Q: The surface this binder covers is a patch of loops and helices on thioredoxin from green algae (Chlorophyta), with an exposed tryptophan, small nonpolar residues and some acidic side chains. The binder is a helical minibinder.

Target: MGGNVHAVSSPEEFNQLLATAAAANKAIVVDFTATWCGPCKMIKPTFAELSEKIPSVTFLMVDVDELESVAADAGISAMPTFQIYKGGEKVDEMCGADKAKLEALVTKYA

Starting binder: VARSRSSERVRAFWRFMRVLAREFEENGVDFEDQDELMRRILRLIEDDPELYRMFERFASSPEEDYEAFASFARLLFRHVLRER

Predicted complex (target, then binder):
């Protein structure tokens, strides 16, 4: 993954990252993705570019096949899905690979 | 509180989306169209109780009924293509 995007490696890491960001009053955007998902591949360069452009937001990637429990608990029923977390809780979400909508979403929480 | 549907239903959608991804690739559907078609197919299933029941039945028994599950996905795919 290019840019400043962190690929989450475990459910424990995901929860720790949420807690750390909450303590720092930083928003997180999570890209829920899969390797078999064409639209997910299409939007990844945009996500990486935004991570460099908007360093005030923490950018995470969760592969739903590698981290099934995290994605299931997040209610991921469409892909790609992008969720915003603040204070340890989900506060916003979008589904689909619309680059302009993704930029607007992340910028709202910058 | 989230219903028990959250985990099992989500996994069922992932299996269904994986089948659709194969159909998109085999039919040369570009990624932007895949995004739209996927959303339309998922809305059809969610908005039609009969389609939703068929989806749930196939998704709960994927290893025993994979071809039926794939055929169901292909039928919905062809349906939305005809409506374009």
């Amino acid at each position: 993954m290019g840019g400043n995007v962190h690929a989450v490696s475990s459910p424990e890491e995901f929860n720790q990252l949420l807690a750390t960001a909450a303590a720092a009053n930083k928003a997180i955007v999570v890209d829920f993705t899969a390797t078999w998902c064409g639209p997910c591949k299409m939007i990844k360069p945009t996500f990486a570019e935004l991570s460099e452009k908007i360093p005030s937001v923490t950018f995470l990637m969760v592969d739903v096949d590698e981290l099934e429990s995290v994605a299931a608990d997040a209610g991921i029923s469409a892909m790609p899905t992008f969720q915003i977390y603040k204070g340890g809780e989900k506060v916003d979400e979008m589904c689909g690979a619309d680059k302009a909508k993704l930029e607007a979403l992340v910028t709202k929480y910058a | 509180v989230a219903r028990s549907r959250s985990s099992e239903r989500v996994r069922a959608f992932w299996r269904f989306m994986r089948v659709l991804a194969r159909e998109f690739e085999e039919n040369g559907v570009d990624f932007e169209d895949q995004d739209e078609l996927m959303r339309r197919i998922l809305r059809l299933i969610e908005d039609d109780p009969e389609l939703y029941r068929m989806f749930e039945r196939f998704a709960s028994s994927p290893e025993e009924d994979y071809e039926a599950f794939a055929s169901f996905a292909r039928l919905l795919f062809r349906h939305v293509l005809r409506e374009r």

What kind of evidence do we have?

A: Every structure and outcome here is a computed view of the interface, not an experimental measurement. Each variant changes the binder and is compared with the current lead, initially the starting design.

Q: Asp35, in the binder's second helix, touches target Pro39, Gly96 and Ala97 and hydrogen-bonds to the Ala97 backbone. What does Asp35→Leu do?

A: The modelled interaction gets weaker, and no reliable pose emerges. Leucine cannot make that hydrogen bond, which may be the cost.

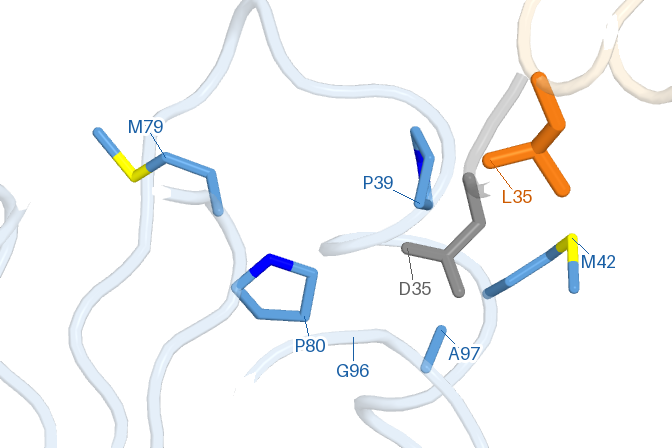
Asp35→Leu near target Pro39, Gly96 and Ala97, with the old side chain gray, the new one orange and target residues blue. Dashes in these pictures mark polar contacts in a single prediction; only those that persist from model to model count as bonds in the text.

Q: In the first helix, Trp14 contacts target Val64, Glu68, Ala71, Ala72 and Met79 and hydrogen-bonds to the Ile76 backbone. Arg18 lies against target Trp36 and forms a salt bridge with Asp65. What about Trp14→Ile with Arg18→Tyr?

A: The pair comes out behind in the prediction, with its placement uncertain. Neither change can be blamed individually from this variant.

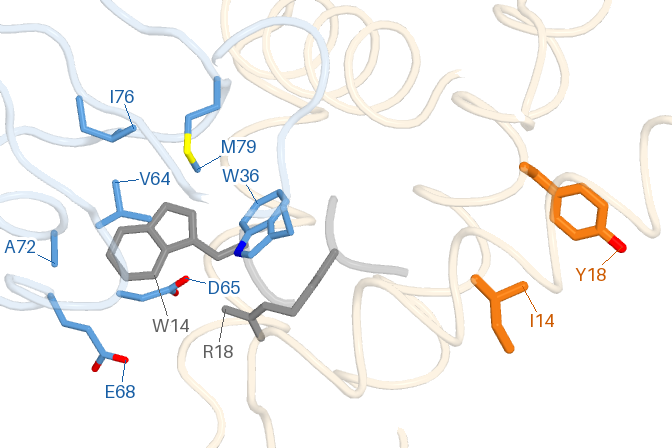
Trp14→Ile and Arg18→Tyr, laid onto the earlier pose, near target Trp36, Val64 and Asp65.

Q: Binder Arg11 forms a salt bridge with target Glu68. How does Arg11→Leu fare?

A: It is predicted to be deleterious, and the binder has no dependable pose. Leucine probably offers too little to replace the charge pairing.

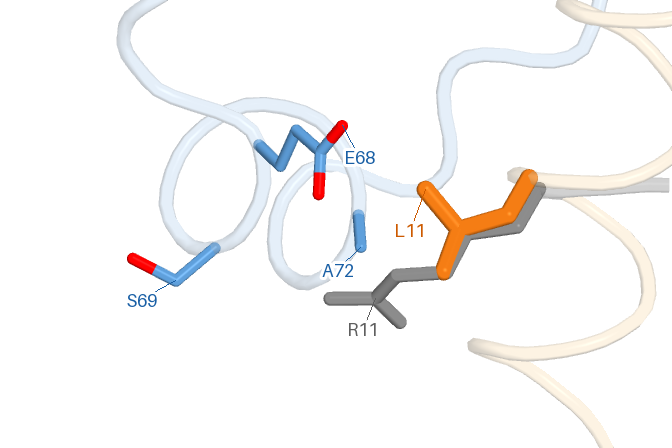
Arg11→Leu beside target Glu68, Ser69 and Ala72.

Q: Suppose Trp14→Ile and Asp35→Leu come together, replacing the residues that bond to the target backbone at Ile76 and Ala97?

A: The combination is predicted to be tolerated, about level with the current lead, which stays. Ile14 touches only target Val64, and Leu35 only Pro39. Binder Val10, Met17 and Phe31 gain contacts with target Ala72, Met79 and Pro39, respectively. A shift in seating may offset the losses, so the bond from Asp35 appears dispensable in this setting.

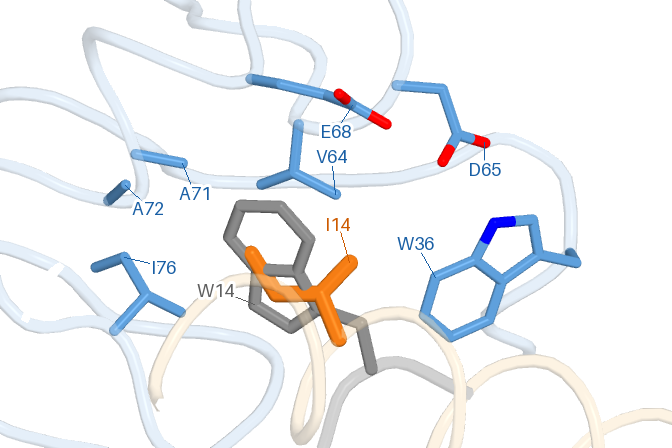
Trp14→Ile near target Trp36, Val64 and Ile76.

Q: What happens with Asp35→Ala, at the contact with target Pro39, Gly96 and Ala97?

A: The prediction is that it destabilizes the complex, leaving the pose unsettled. A methyl group adds no bulk, which suggests that losing aspartate's interactions is enough to hurt here.

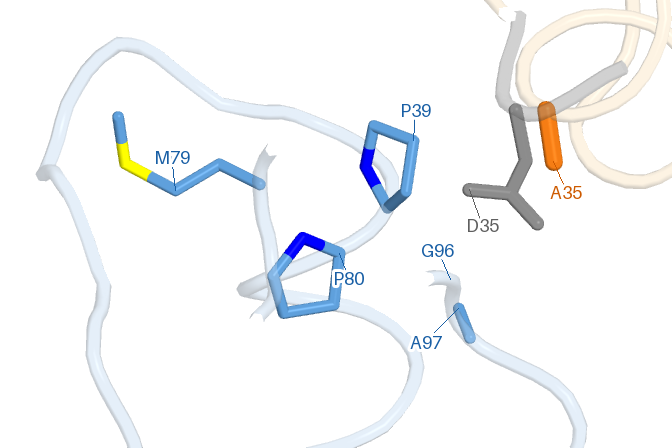
Asp35→Ala, laid onto the earlier pose, near target Pro39, Gly96 and Ala97.

Q: And Asp35→Thr, at that same link to the target's Ala97 backbone?

A: This variant comes out behind in the prediction, without a trustworthy pose. Threonine can hydrogen-bond, but may lack the reach or charge that suits this spot.

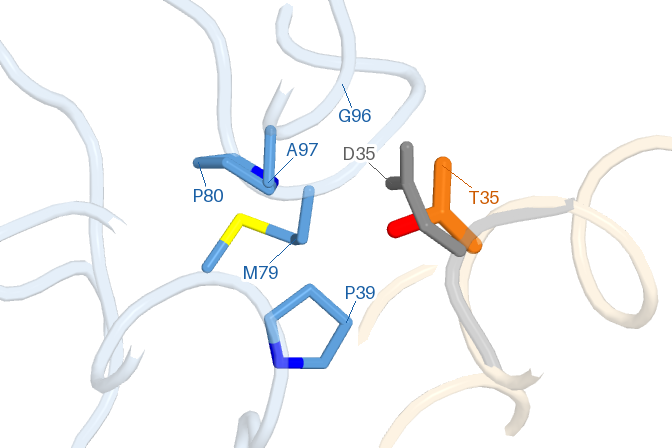
Asp35→Thr near target Pro39, Gly96 and Ala97.

Q: Binder Val10 rests on target Gly75, and Gln34 on target Pro39. What follows from Val10→Ile with Gln34→Asn?

A: The modelled interaction gets weaker, and the docking is unclear. One side chain grows and the other shortens, so either could upset a close fit.

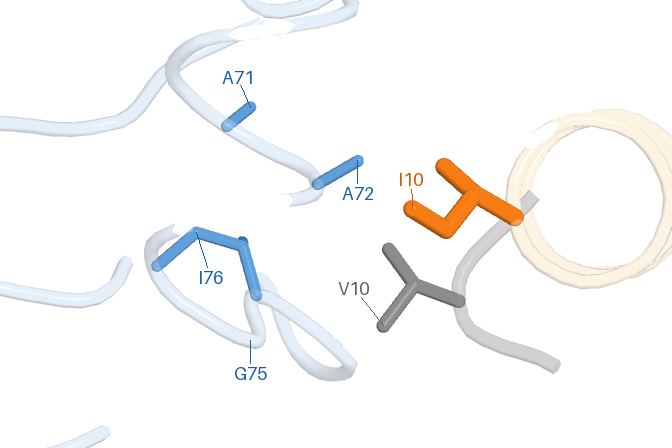
Val10→Ile, laid onto the earlier pose, near target Ala72, Gly75 and Ile76.

Q: How about Arg18→Phe, where the arginine meets target Trp36 and Asp65?

A: It is predicted to be damaging, with no convincing arrangement of the chains. A ring could in principle stack on tryptophan, but it cannot pair with aspartate. The tyrosine tried here also lacks that positive charge.

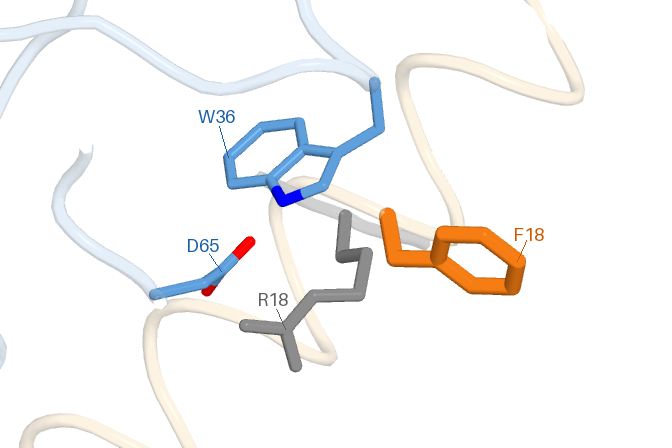
Arg18→Phe, laid onto the earlier pose, beside target Trp36 and Asp65.

Q: Phe31, in the binder's second helix, sits against target Gly38 and Met42. What does Phe31→Tyr do?

A: The modelled interaction gets stronger, and this becomes the current lead. Tyr31 keeps both contacts and also reaches target Lys41. The ring likely preserves the packing while the hydroxyl suits a more polar edge.

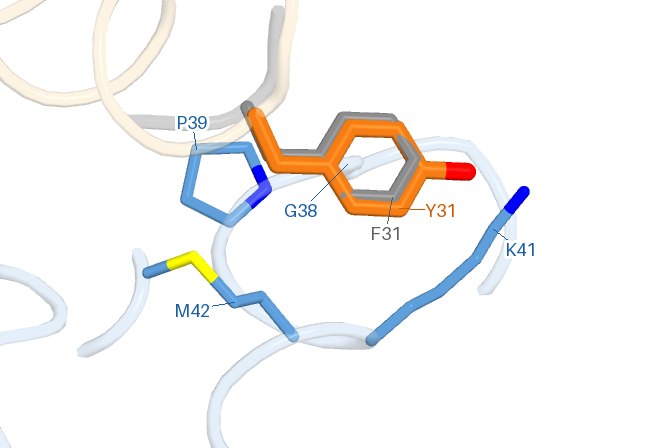
Phe31→Tyr among target Gly38, Pro39, Lys41 and Met42.

Q: In the current lead, Arg11 pairs with target Glu68, and Met17 touches target Trp36, Ser77, Ala78 and Met79. What about Arg11→Phe with Met17→Gln?

A: Together they are predicted to be neutral, so neither is kept. Phe11 lies against target Glu68 and Ala72. Gln17 retains Trp36 and Ala78 and hydrogen-bonds to the backbone of Ser77 and Met79. Binder Val10 loses target Gly75 and Ile76, so gains and losses may cancel.

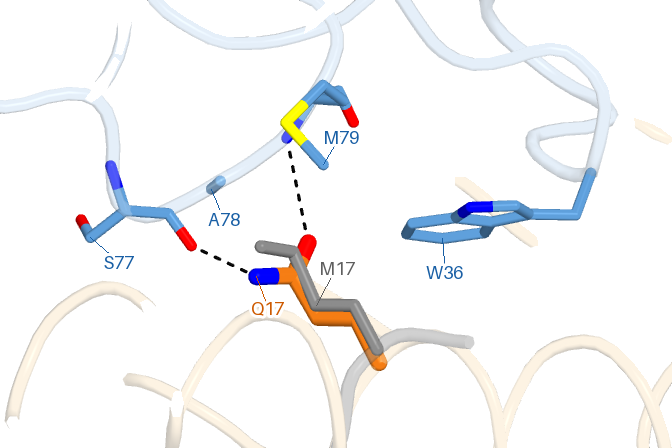
Met17→Gln beside target Trp36, Ser77, Ala78 and Met79.

Q: Take Arg11→Met with Asp35→Glu, changing the partners of target Glu68 and Ala97. What is the result?

A: This pair is predicted to destabilize the complex, and its pose is unresolved. Methionine removes a charge, while glutamate holds one farther out. Either could be responsible.

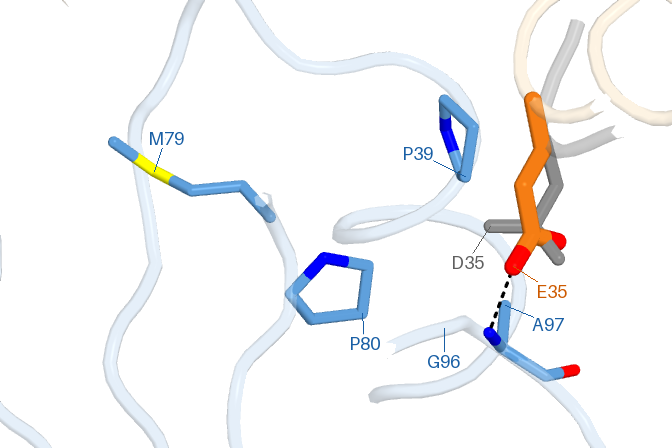
Asp35→Glu near target Pro39, Gly96 and Ala97.

Q: What does Met17→Gln do alone, against target Trp36 and the Ser77 to Met79 loop?

A: It is predicted to be beneficial and joins Tyr31 in the current lead. Gln17 again touches target Trp36 and Ala78 and bonds to the Ser77 and Met79 backbone. Binder Val10 gains target Ala72, and binder Glu32 gains Met42. An amide can both donate and accept hydrogen bonds, which probably suits this loop's exposed backbone. The comparison also suggests that Phe11 cancelled the benefit earlier.

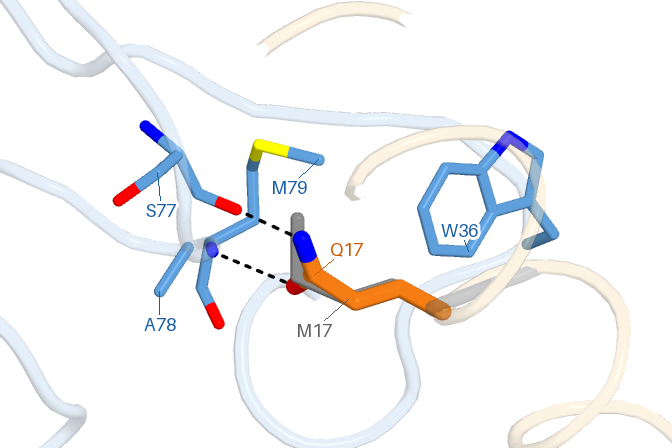
Met17→Gln with target Trp36, Ser77, Ala78 and Met79.

Q: Binder Gln34 contacts target Pro39, while Glu46 only grazes target Ser77. How do Gln34→Arg and Glu46→Leu fare together?

A: They come out far behind in the prediction, with no credible pose. Arginine might crowd Pro39, and both changes make the binder more positive, but these light contacts do not explain so large a drop.

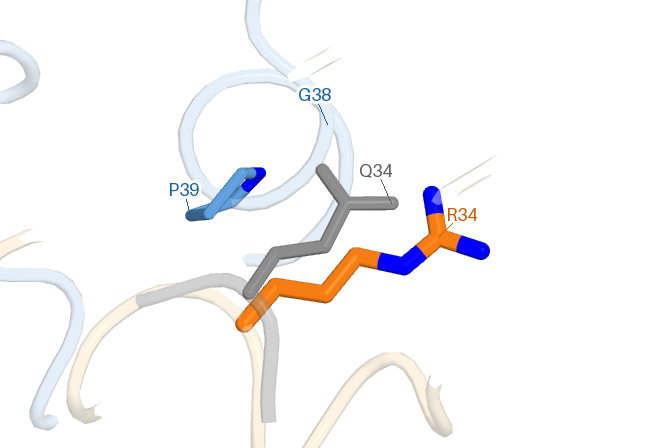
Gln34→Arg, laid onto the earlier pose, near target Gly38 and Pro39.

Q: Arg40, in the binder's second helix, has no lasting contact with the target. What about Arg40→Asp?

A: The prediction is essentially unchanged, and the current lead stays. Asp40 makes no steady contact either, which is probably why reversing the charge matters little.

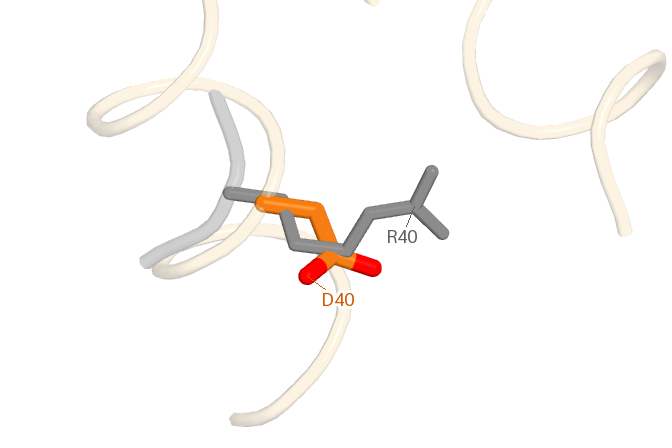
Arg40→Asp, with no target residue close enough to be drawn.

Q: Trp14 still spans target Val64, Glu68, Ala71, Ala72 and Met79 and bonds to the Ile76 backbone. What does Trp14→Ile do alone?

A: It comes out ahead in the prediction and is carried forward. Ile14 touches just target Trp36 and Val64, so the contacts do not account for the gain. A compact nonpolar side chain may let the helix settle better. That could fit the earlier pairs, if Ile14 compensated for Leu35 but not for Tyr18.

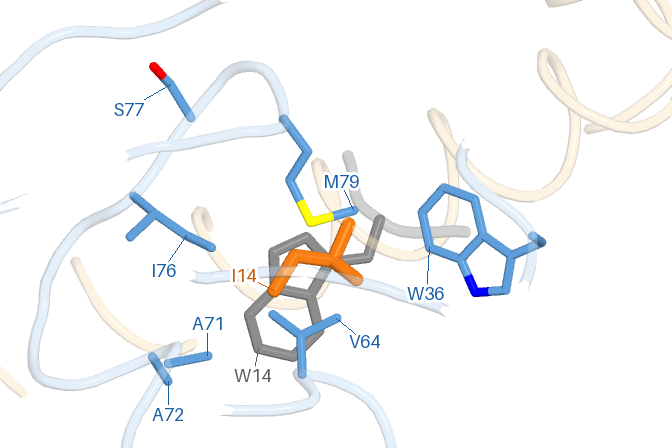
Trp14→Ile among target Trp36, Val64, Ile76 and Met79.

Q: Binder Phe13 initially touched target Ser77 but now has no consistent contact, nor does Glu56 in the third helix. What comes of Phe13→Ser with Glu56→Asp?

A: The pair is predicted to be advantageous and becomes the current lead. Neither new residue steadily touches the target, so contacts offer no explanation, and the credit cannot be divided.

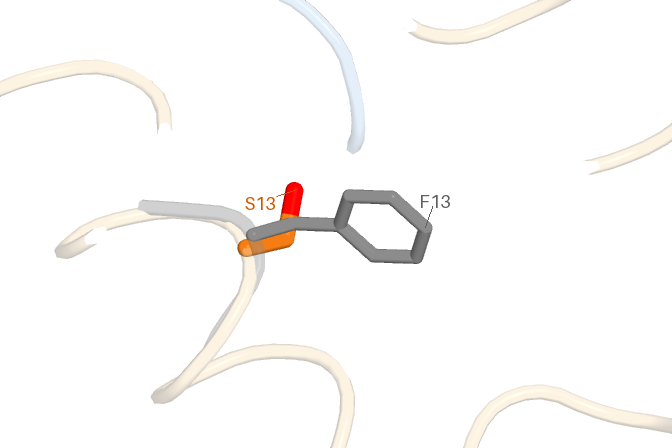
Phe13→Ser, with no target residue near enough to be drawn.

Q: Which design is best overall?

A: The one carrying Phe13→Ser, Trp14→Ile, Met17→Gln, Phe31→Tyr and Glu56→Asp. It comes out far ahead of the start in the prediction, with a confidently modelled interface.

Final binder: VARSRSSERVRASIRFQRVLAREFEENGVDYEDQDELMRRILRLIEDDPELYRMFDRFASSPEEDYEAFASFARLLFRHVLRER

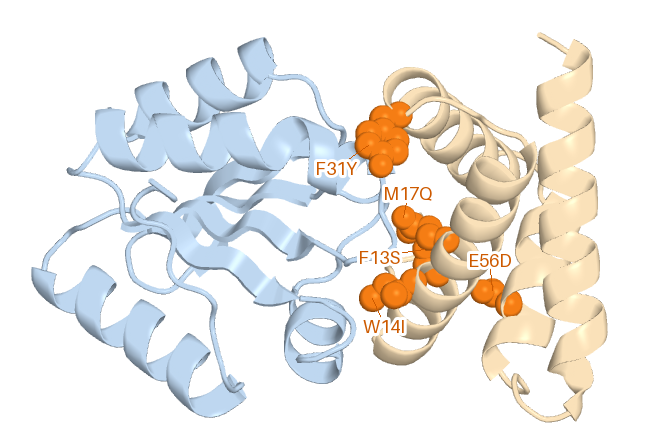
The whole final complex, with the target pale blue, the binder pale orange and side chains that differ from the start as orange spheres.

Q: What does this target want from a binder?

A: The predictions favor nonpolar packing combined with hydrogen bonds to the target's backbone. Binder Ile14, Gln17, Arg18 and Ala21 surround target Trp36. Position 14 does better with compact isoleucine than with tryptophan, and position 17 with an amide that reaches the Ser77 and Met79 backbone. Binder Val10 and Leu42 cover target Gly75 and Ala78, while Arg5 bonds to the Gly75 backbone.

In the second helix, the predictions favor tyrosine at 31 against target Gly38 and Met42, and aspartate at 35 for the Ala97 backbone. In the first, they favor arginine at 11, opposite target Glu68, and at 18, although the latter's salt bridge to Asp65 is absent from the final model.

They argue against nonpolar replacements for those arginines and against replacing Asp35, though Phe11 and Leu35 each break even alongside another change. Binder Gln34, on target Pro39, seems best kept, with the caveat that it changes only in pairs. Above all, avoid combining Arg34 with Leu46, which gives the largest predicted loss.